# A helical minibinder against a Rhodobacterales sulfurtransferase

The starting design was a 74-residue minibinder that laid two helices against a sulfurtransferase from Rhodobacterales. Every structure and effect on binding described here was computed, not measured.

Target sequence: MFNLKALFGTGLDAADAIEKHRNGTITVVDVRDLTEVRTSGLARGALHIPLSSLQKKADPKNPEFITDLHANACIALYCASGARSMAGKRILKKLGYQNVHNIGGLDHWRRAGGVVEAI

Starting binder sequence: MSPEEILTRFKREFARYLERKMVYFLRLANKYEEKGDPERSEVFENRFFAYDRDLSALKNAYRAVMEEIREAEQ

Predicted starting complex, target first:
Amino acid sequence: MFNLKALFGTGLDAADAIEKHRNGTITVVDVRDLTEVRTSGLARGALHIPLSSLQKKADPKNPEFITDLHANACIALYCASGARSMAGKRILKKLGYQNVHNIGGLDHWRRAGGVVEAI
Amino acid sequence: MSPEEILTRFKREFARYLERKMVYFLRLANKYEEKGDPERSEVFENRFFAYDRDLSALKNAYRAVMEEIREAEQ
């Protein structure tokens, strides 16, 4: 029996997110502040959307909506330690996003072999 | 221990405290939303964001002092 729920509803780890990101099947979002991203770099190809802006940029009715966050998109969130990406997941689910995953911190991405680029 | 090491250790420990509070109140917000009490859920969500603002203030202060230290070393 395939456990599709473990792949998309819970438990998506950073290694899975890296692979799906390379294949274009997941959108990776960094919800940290700009200062943090300038200090540490950004996961390659990730969208940078600070938590304070996430609701407006993820709401299709808002002029600032980012189309890469389409309601049916599979989205992986990371932050520094996991707390803000937990809140980000709650925000996106309330907006109607169905495939949202918290992959923890940038260090999880890096240790799983994910590329981090300076900005 | 250098001033930079002292400052970094303080920032790390205080950030951990603030993050624990953030997780605690987010879990309460989720709990009361599941119970059908959106007013109480919002109170706890607002507390989460208050701690998140405090964490941001801590990180900003840390960065400012670290920059002053680095400039003084030039």

Binder helix 1 set Met22, Val23 and Leu26 on a nonpolar patch formed by target Ala83, Met86 and Ala87. From helix 2, Phe48 and Phe49 rested on target Leu51, with Phe48 also reaching Ala87, while Asp52 lay against target Arg84.

Polar contacts flanked this center. On one side, binder Glu33 and Glu45 formed salt bridges with target Arg90 and Lys94, and binder Asn30 and Ser41 hydrogen-bonded to the same arginine. On the other, binder Glu19, Ser56, Lys59 and Arg63 met target Ser81, Asp33, Glu36 and Thr35, respectively.

A script chose the substitutions. Each candidate was built from, and compared with, the best design so far, called the parent.

## F48Y

F48Y was predicted to impair binding severely. Binder Phe48 had sat against target Leu51 and Ala87, but with tyrosine the binder could not be placed reliably. The added hydroxyl probably found neither room nor a hydrogen-bond partner on this nonpolar surface.

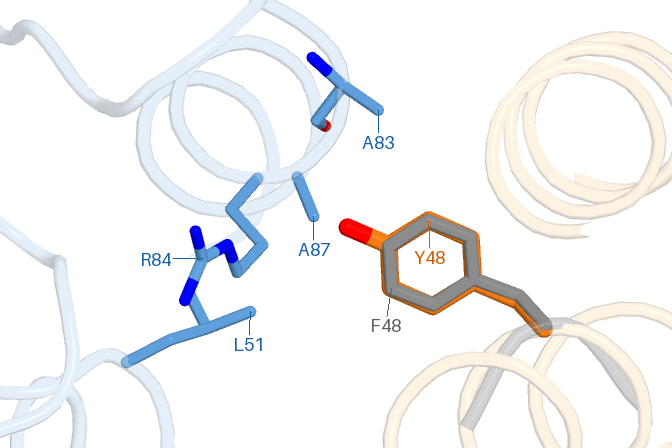
F48Y overlaid on the parent's pose, with the old side chain in gray, the new one in orange, and target Leu51, Ala83, Arg84 and Ala87 in blue. The close-ups each come from a single predicted structure, whose polar contacts are dashed; some don't hold up in repeat predictions, and the text doesn't count them.

## K59L

K59L left predicted binding essentially unchanged and was not kept. Binder Lys59 had formed a salt bridge with target Glu36 while lying near the positive charge of target Arg84. Leucine simply rested on Glu36, and binder Met22 gained contact with Arg84. Losing an attraction and a repulsion together may have evened out.

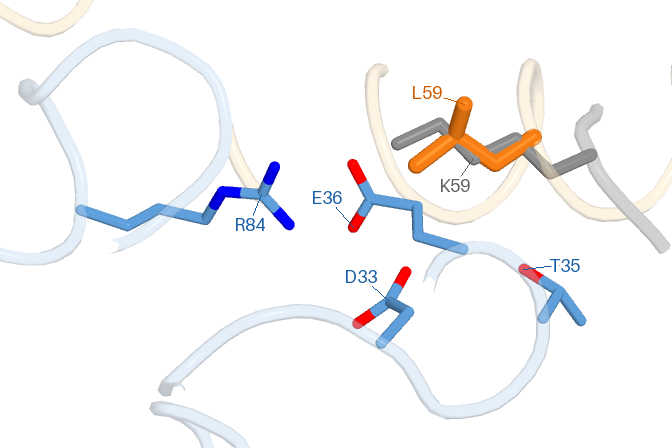
K59L beside target Asp33, Thr35, Glu36 and Arg84.

## L26Y/N30R/E45R/K59L

The calculation strongly disfavored L26Y/N30R/E45R/K59L, and no dependable complex emerged. Binder Asn30 and Glu45 had both engaged target Arg90, so two arginines there plausibly turned attraction into repulsion. Tyrosine may also have crowded target Met86 and Ala87, though the effects could not be separated.

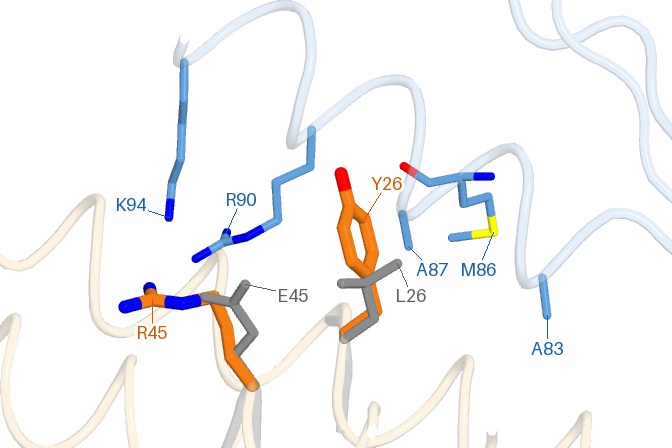
L26Y and E45R overlaid on the parent's pose, near target Met86, Ala87, Arg90 and Lys94.

## E33D

E33D was predicted to improve binding, and this candidate became the parent. Binder Asp33 made the same salt bridges to target Arg90 and Lys94 as the glutamate had, so the contacts did not explain the gain. One possibility is that the shorter side chain gave up less freedom on pairing.

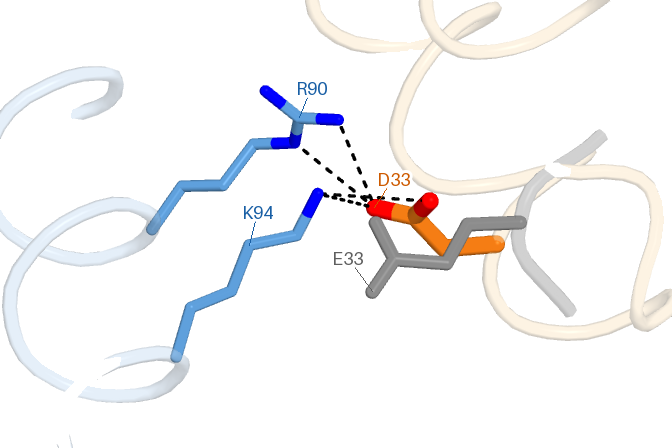
Binder E33D with target Arg90 and Lys94.

## K59N

The calculation favored K59N, which was carried forward. In place of lysine's salt bridge, asparagine lay against target Glu36 and hydrogen-bonded to it, with no positive charge next to target Arg84. Binder Met22 and Leu55 gained contact with that arginine, and binder Ser56 recovered its hydrogen bond to target Asp33. Since leucine had also removed the charge without benefit, keeping a polar interaction probably mattered.

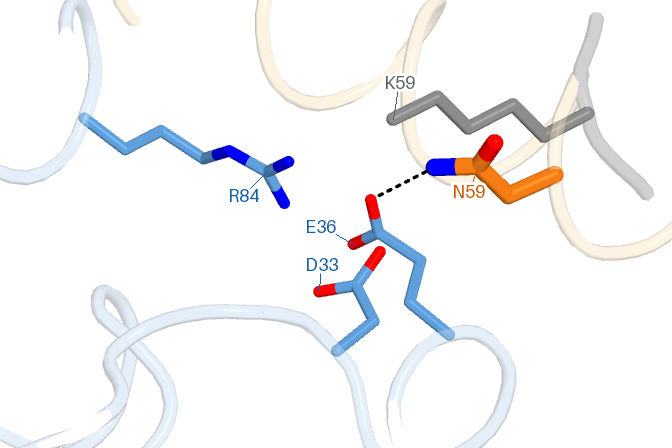
K59N among target Asp33, Glu36 and Arg84.

## E19D/V23M/S56T/R63A

The candidate carrying E19D/V23M/S56T/R63A was predicted to bind better and became the parent. Binder Val23 had touched only target Ala83 in the preceding design, whereas methionine spanned Gly82, Ala83 and Met86. Binder Asp19 kept the hydrogen bond to target Ser81 and added one to the backbone of Ala83, a residue that binder Phe48 now also reached.

Binder Thr56 retained the hydrogen bond to target Asp33 and packed against it too, while Ala63 largely gave up the contact with target Thr35. Closer packing around target Ala83 was a plausible source of the gain, but no substitution was tested alone.

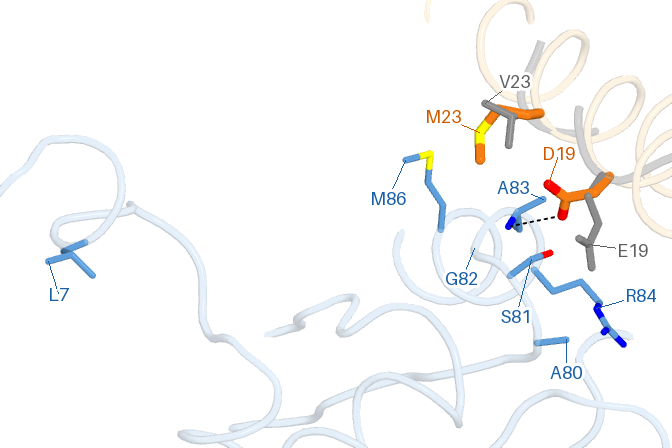
E19D and V23M near target Ser81, Gly82, Ala83 and Met86.

## A29Y

With A29Y, the design was predicted to bind much worse. Binder Ala29 had only grazed target Arg90. Tyrosine made a hydrogen bond to target Lys94, but binder Ser41 and Glu45 both lost their hold on Arg90, and Phe48 lost target Ala83. The large ring apparently disrupted a network worth more than its one new bond.

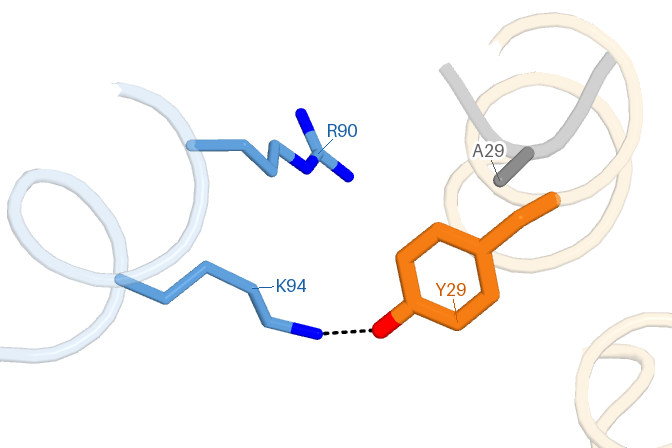
A29Y beside target Arg90 and Lys94.

## L26F/T56Y

L26F/T56Y was heavily disfavored by the calculation, which left the binding pose uncertain. Binder Leu26 had fitted against target Met86 and Ala87, and Thr56 had hydrogen-bonded to target Asp33. An aromatic ring may have been too bulky at either site, or at both.

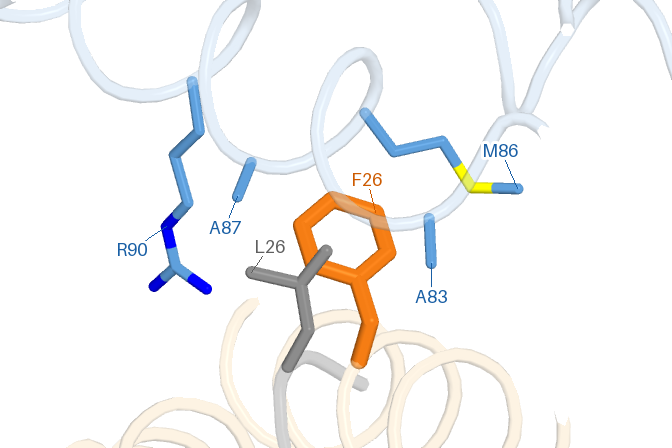
L26F with target Ala83, Met86, Ala87 and Arg90.

## A29E/F48L

A29E/F48L was predicted to impair binding. Binder Glu29 gained a salt bridge with target Arg90, but Leu48 reached only target Ala87, where phenylalanine had also covered Leu51 and Ala83. Binder Asp19 lost its bond to the target backbone as well. The thinner packing may have outweighed the new charge pair, although glutamate could itself have been a poor fit.

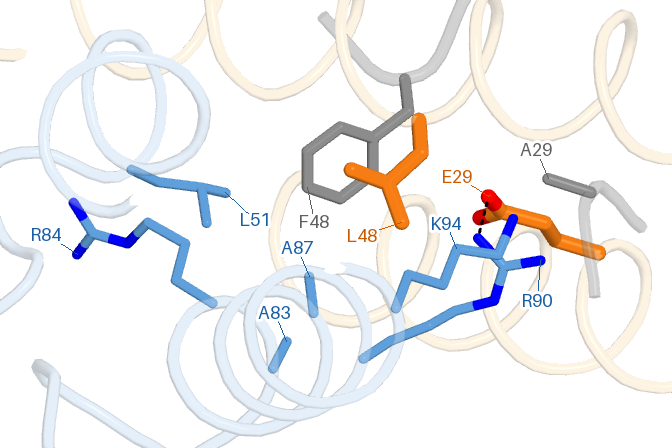
F48L and A29E with target Leu51, Ala83, Ala87 and Arg90.

## A29G

The A29G candidate was predicted to bind worse. Like alanine, glycine hardly met target Arg90. Binder Asn30 and Asp33 gained packing against that arginine and Ala63 against target Thr35, while Phe48 lost target Ala83. These mixed shifts offered no clear explanation, but glycine's flexibility may have destabilized helix 1.

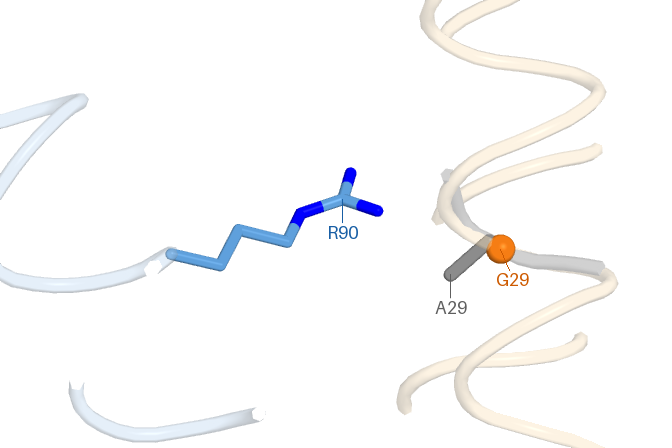
A29G next to target Arg90.

## A29Y/D33Q/T56K/N59K

A29Y/D33Q/T56K/N59K was predicted to impair binding greatly, and it yielded no trustworthy pose. It included the tyrosine already disfavored alone and neutralized binder Asp33, a partner of target Arg90 and Lys94. It also put lysines near target Arg84, replacing residues that between them had hydrogen-bonded to target Asp33 and Glu36. Any of these could have contributed.

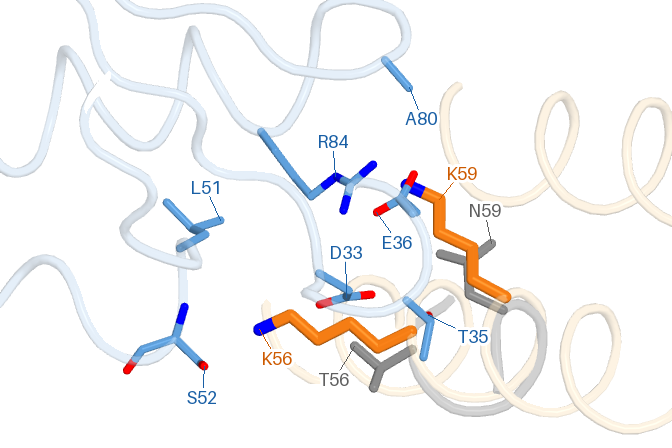
N59K and T56K overlaid on the parent's pose, near target Asp33, Glu36 and Arg84.

## F49H

The calculation disfavored F49H. Binder Phe49 had leaned on target Leu51, whereas histidine made no lasting contact with the target. Binder Ala63 picked up target Thr35, which evidently did not compensate. The smaller, more polar ring was probably a poorer partner for leucine.

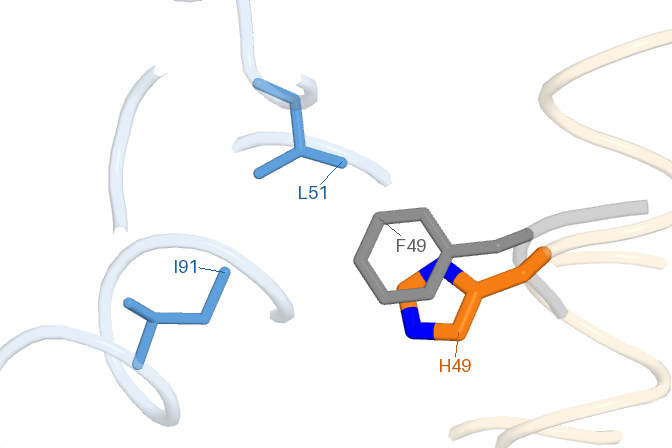
F49H near target Leu51 and Ile91.

## L26R

The design with L26R was predicted to bind far worse. Arginine still lay on target Met86 and Ala87, as leucine had, but brought a positive charge close to target Arg90. Binder Ser41 lost its hydrogen bond to Arg90, binder Asp33 its salt bridge to Lys94, and binder Asp19 its bond to the Ala83 backbone. Repulsion likely unsettled these polar contacts.

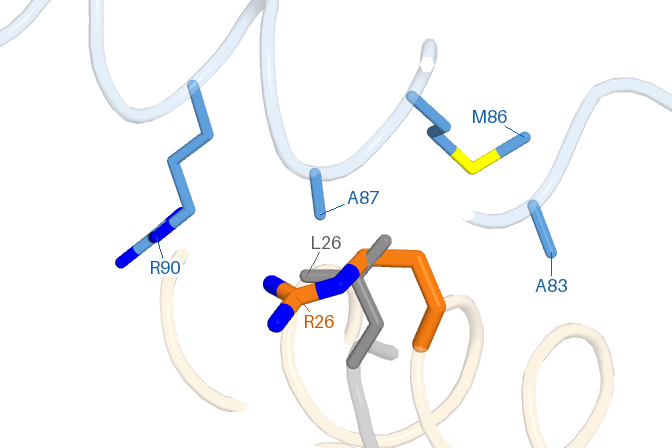
L26R with target Ala83, Met86, Ala87 and Arg90.

## A29T/F49I/D52E/L55V

A29T/F49I/D52E/L55V was strongly disfavored by the calculation. Binder Ile49 failed to keep phenylalanine's contact with target Leu51, and Val55 scarcely reached target Arg84, on which leucine had rested. The longer Glu52 touched both target residues but brought its negative charge near target Asp33. Binder Thr29 stayed at the fringe of target Arg90, while Ser41 lost that arginine and Phe48 lost target Ala83. Lost packing and charge repulsion may both have played a part.

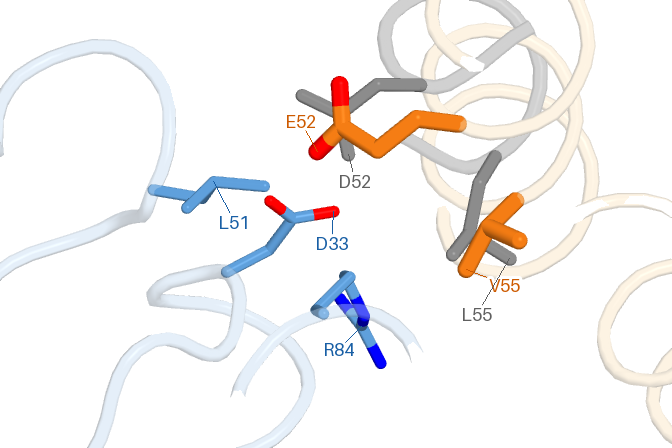
D52E and L55V beside target Asp33, Leu51 and Arg84.

## D19R/M22H/A29Q/F49M

Much worse binding was predicted for D19R/M22H/A29Q/F49M, and the binder adopted a different pose. Its Arg19 lacked aspartate's hydrogen bonds to target Ser81 and Ala83 and sat near the like charge of target Arg111. Binder residue 22 moved from target Ala83 and Arg84 to Ser81, and residue 49 from Leu51 to Ala83, while Gln29 met target Met86 and Lys89. With the whole interface shifted, no single cause could be identified.

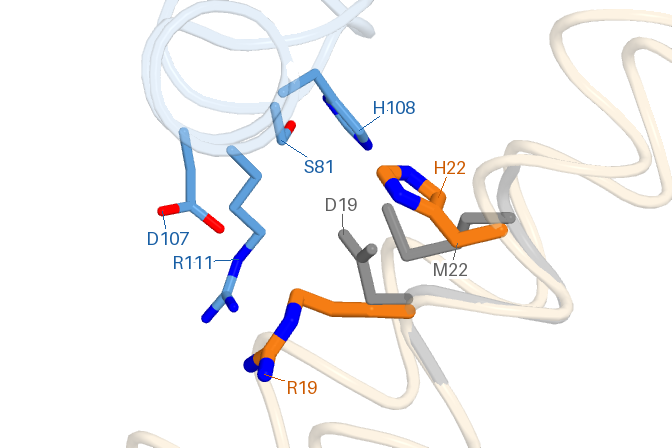
D19R and M22H, with the parent overlaid on the new pose, near target Ser81, Asp107, His108 and Arg111.

## L26I/D52N

L26I/D52N was predicted to improve binding and was kept. Binder Ile26 preserved leucine's contacts with target Met86 and Ala87 and extended them to Arg90. Binder Asn52 settled against target Arg84, which aspartate had only brushed in the parent. Target Lys94 switched its salt bridge from binder Asp33 to Glu45, and binder Asp19 lost its bond to the target backbone. Broader packing, or less negative charge near target Asp33, could have accounted for the gain, but neither substitution was isolated.

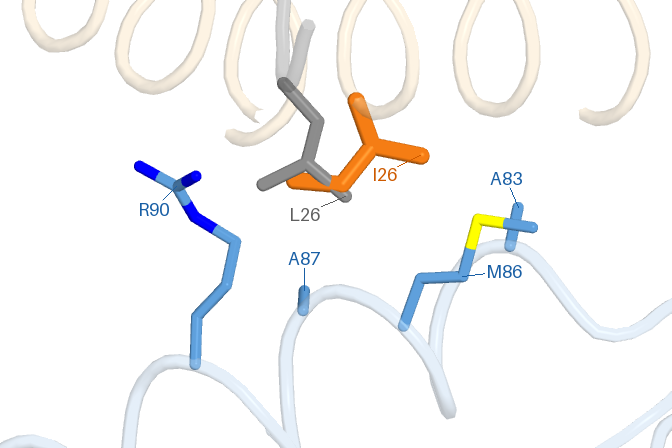
L26I with target Ala83, Met86, Ala87 and Arg90.

## The final design: E19D/V23M/L26I/E33D/D52N/S56T/K59N/R63A

That last candidate was the best overall. It was predicted to bind far better than the starting design, and its interface was modelled with confidence.

Final binder sequence: MSPEEILTRFKREFARYLDRKMMYFIRLANKYDEKGDPERSEVFENRFFAYNRDLTALNNAYAAVMEEIREAEQ

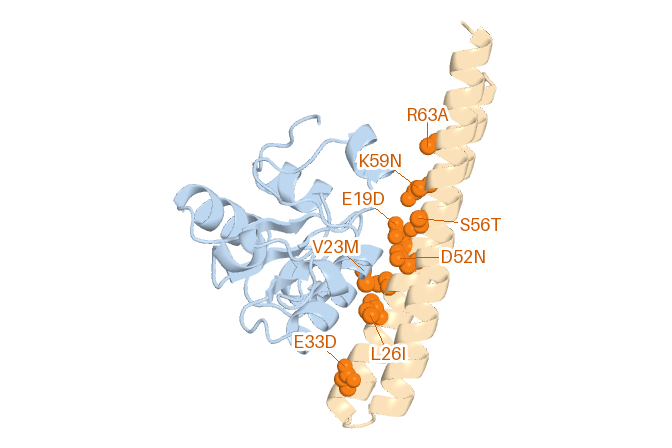
The whole final complex, with the target in pale blue, the binder in pale orange and the side chains that differ from the start as orange spheres.

## What the predictions favored against this target

The predictions favored a closely fitted nonpolar center over target Leu51, Ala83, Met86 and Ala87. The binder supplied it with methionines at 22 and 23, a branched aliphatic residue at 26, and phenylalanines at 48 and 49. Every candidate that replaced either phenylalanine was disfavored, as was every one with an aromatic residue or arginine at 26.

Around target Arg90 and Lys94, the favored designs had acids at binder positions 33 and 45, with aspartate preferred at 33, supported by hydrogen bonds from Asn30 and Ser41. Positive charge nearby fared badly. Binder position 29 was best left as alanine, since candidates with larger or smaller residues were all predicted to bind worse, even when they added contacts.

Where target Asp33, Glu36 and Arg84 mixed opposite charges, the calculation favored designs with compact, neutral polar side chains: binder Asn52, Thr56 and Asn59, of which only the last was tested alone. Candidates that introduced lysine, glutamate or tyrosine there were disfavored, though always alongside other substitutions.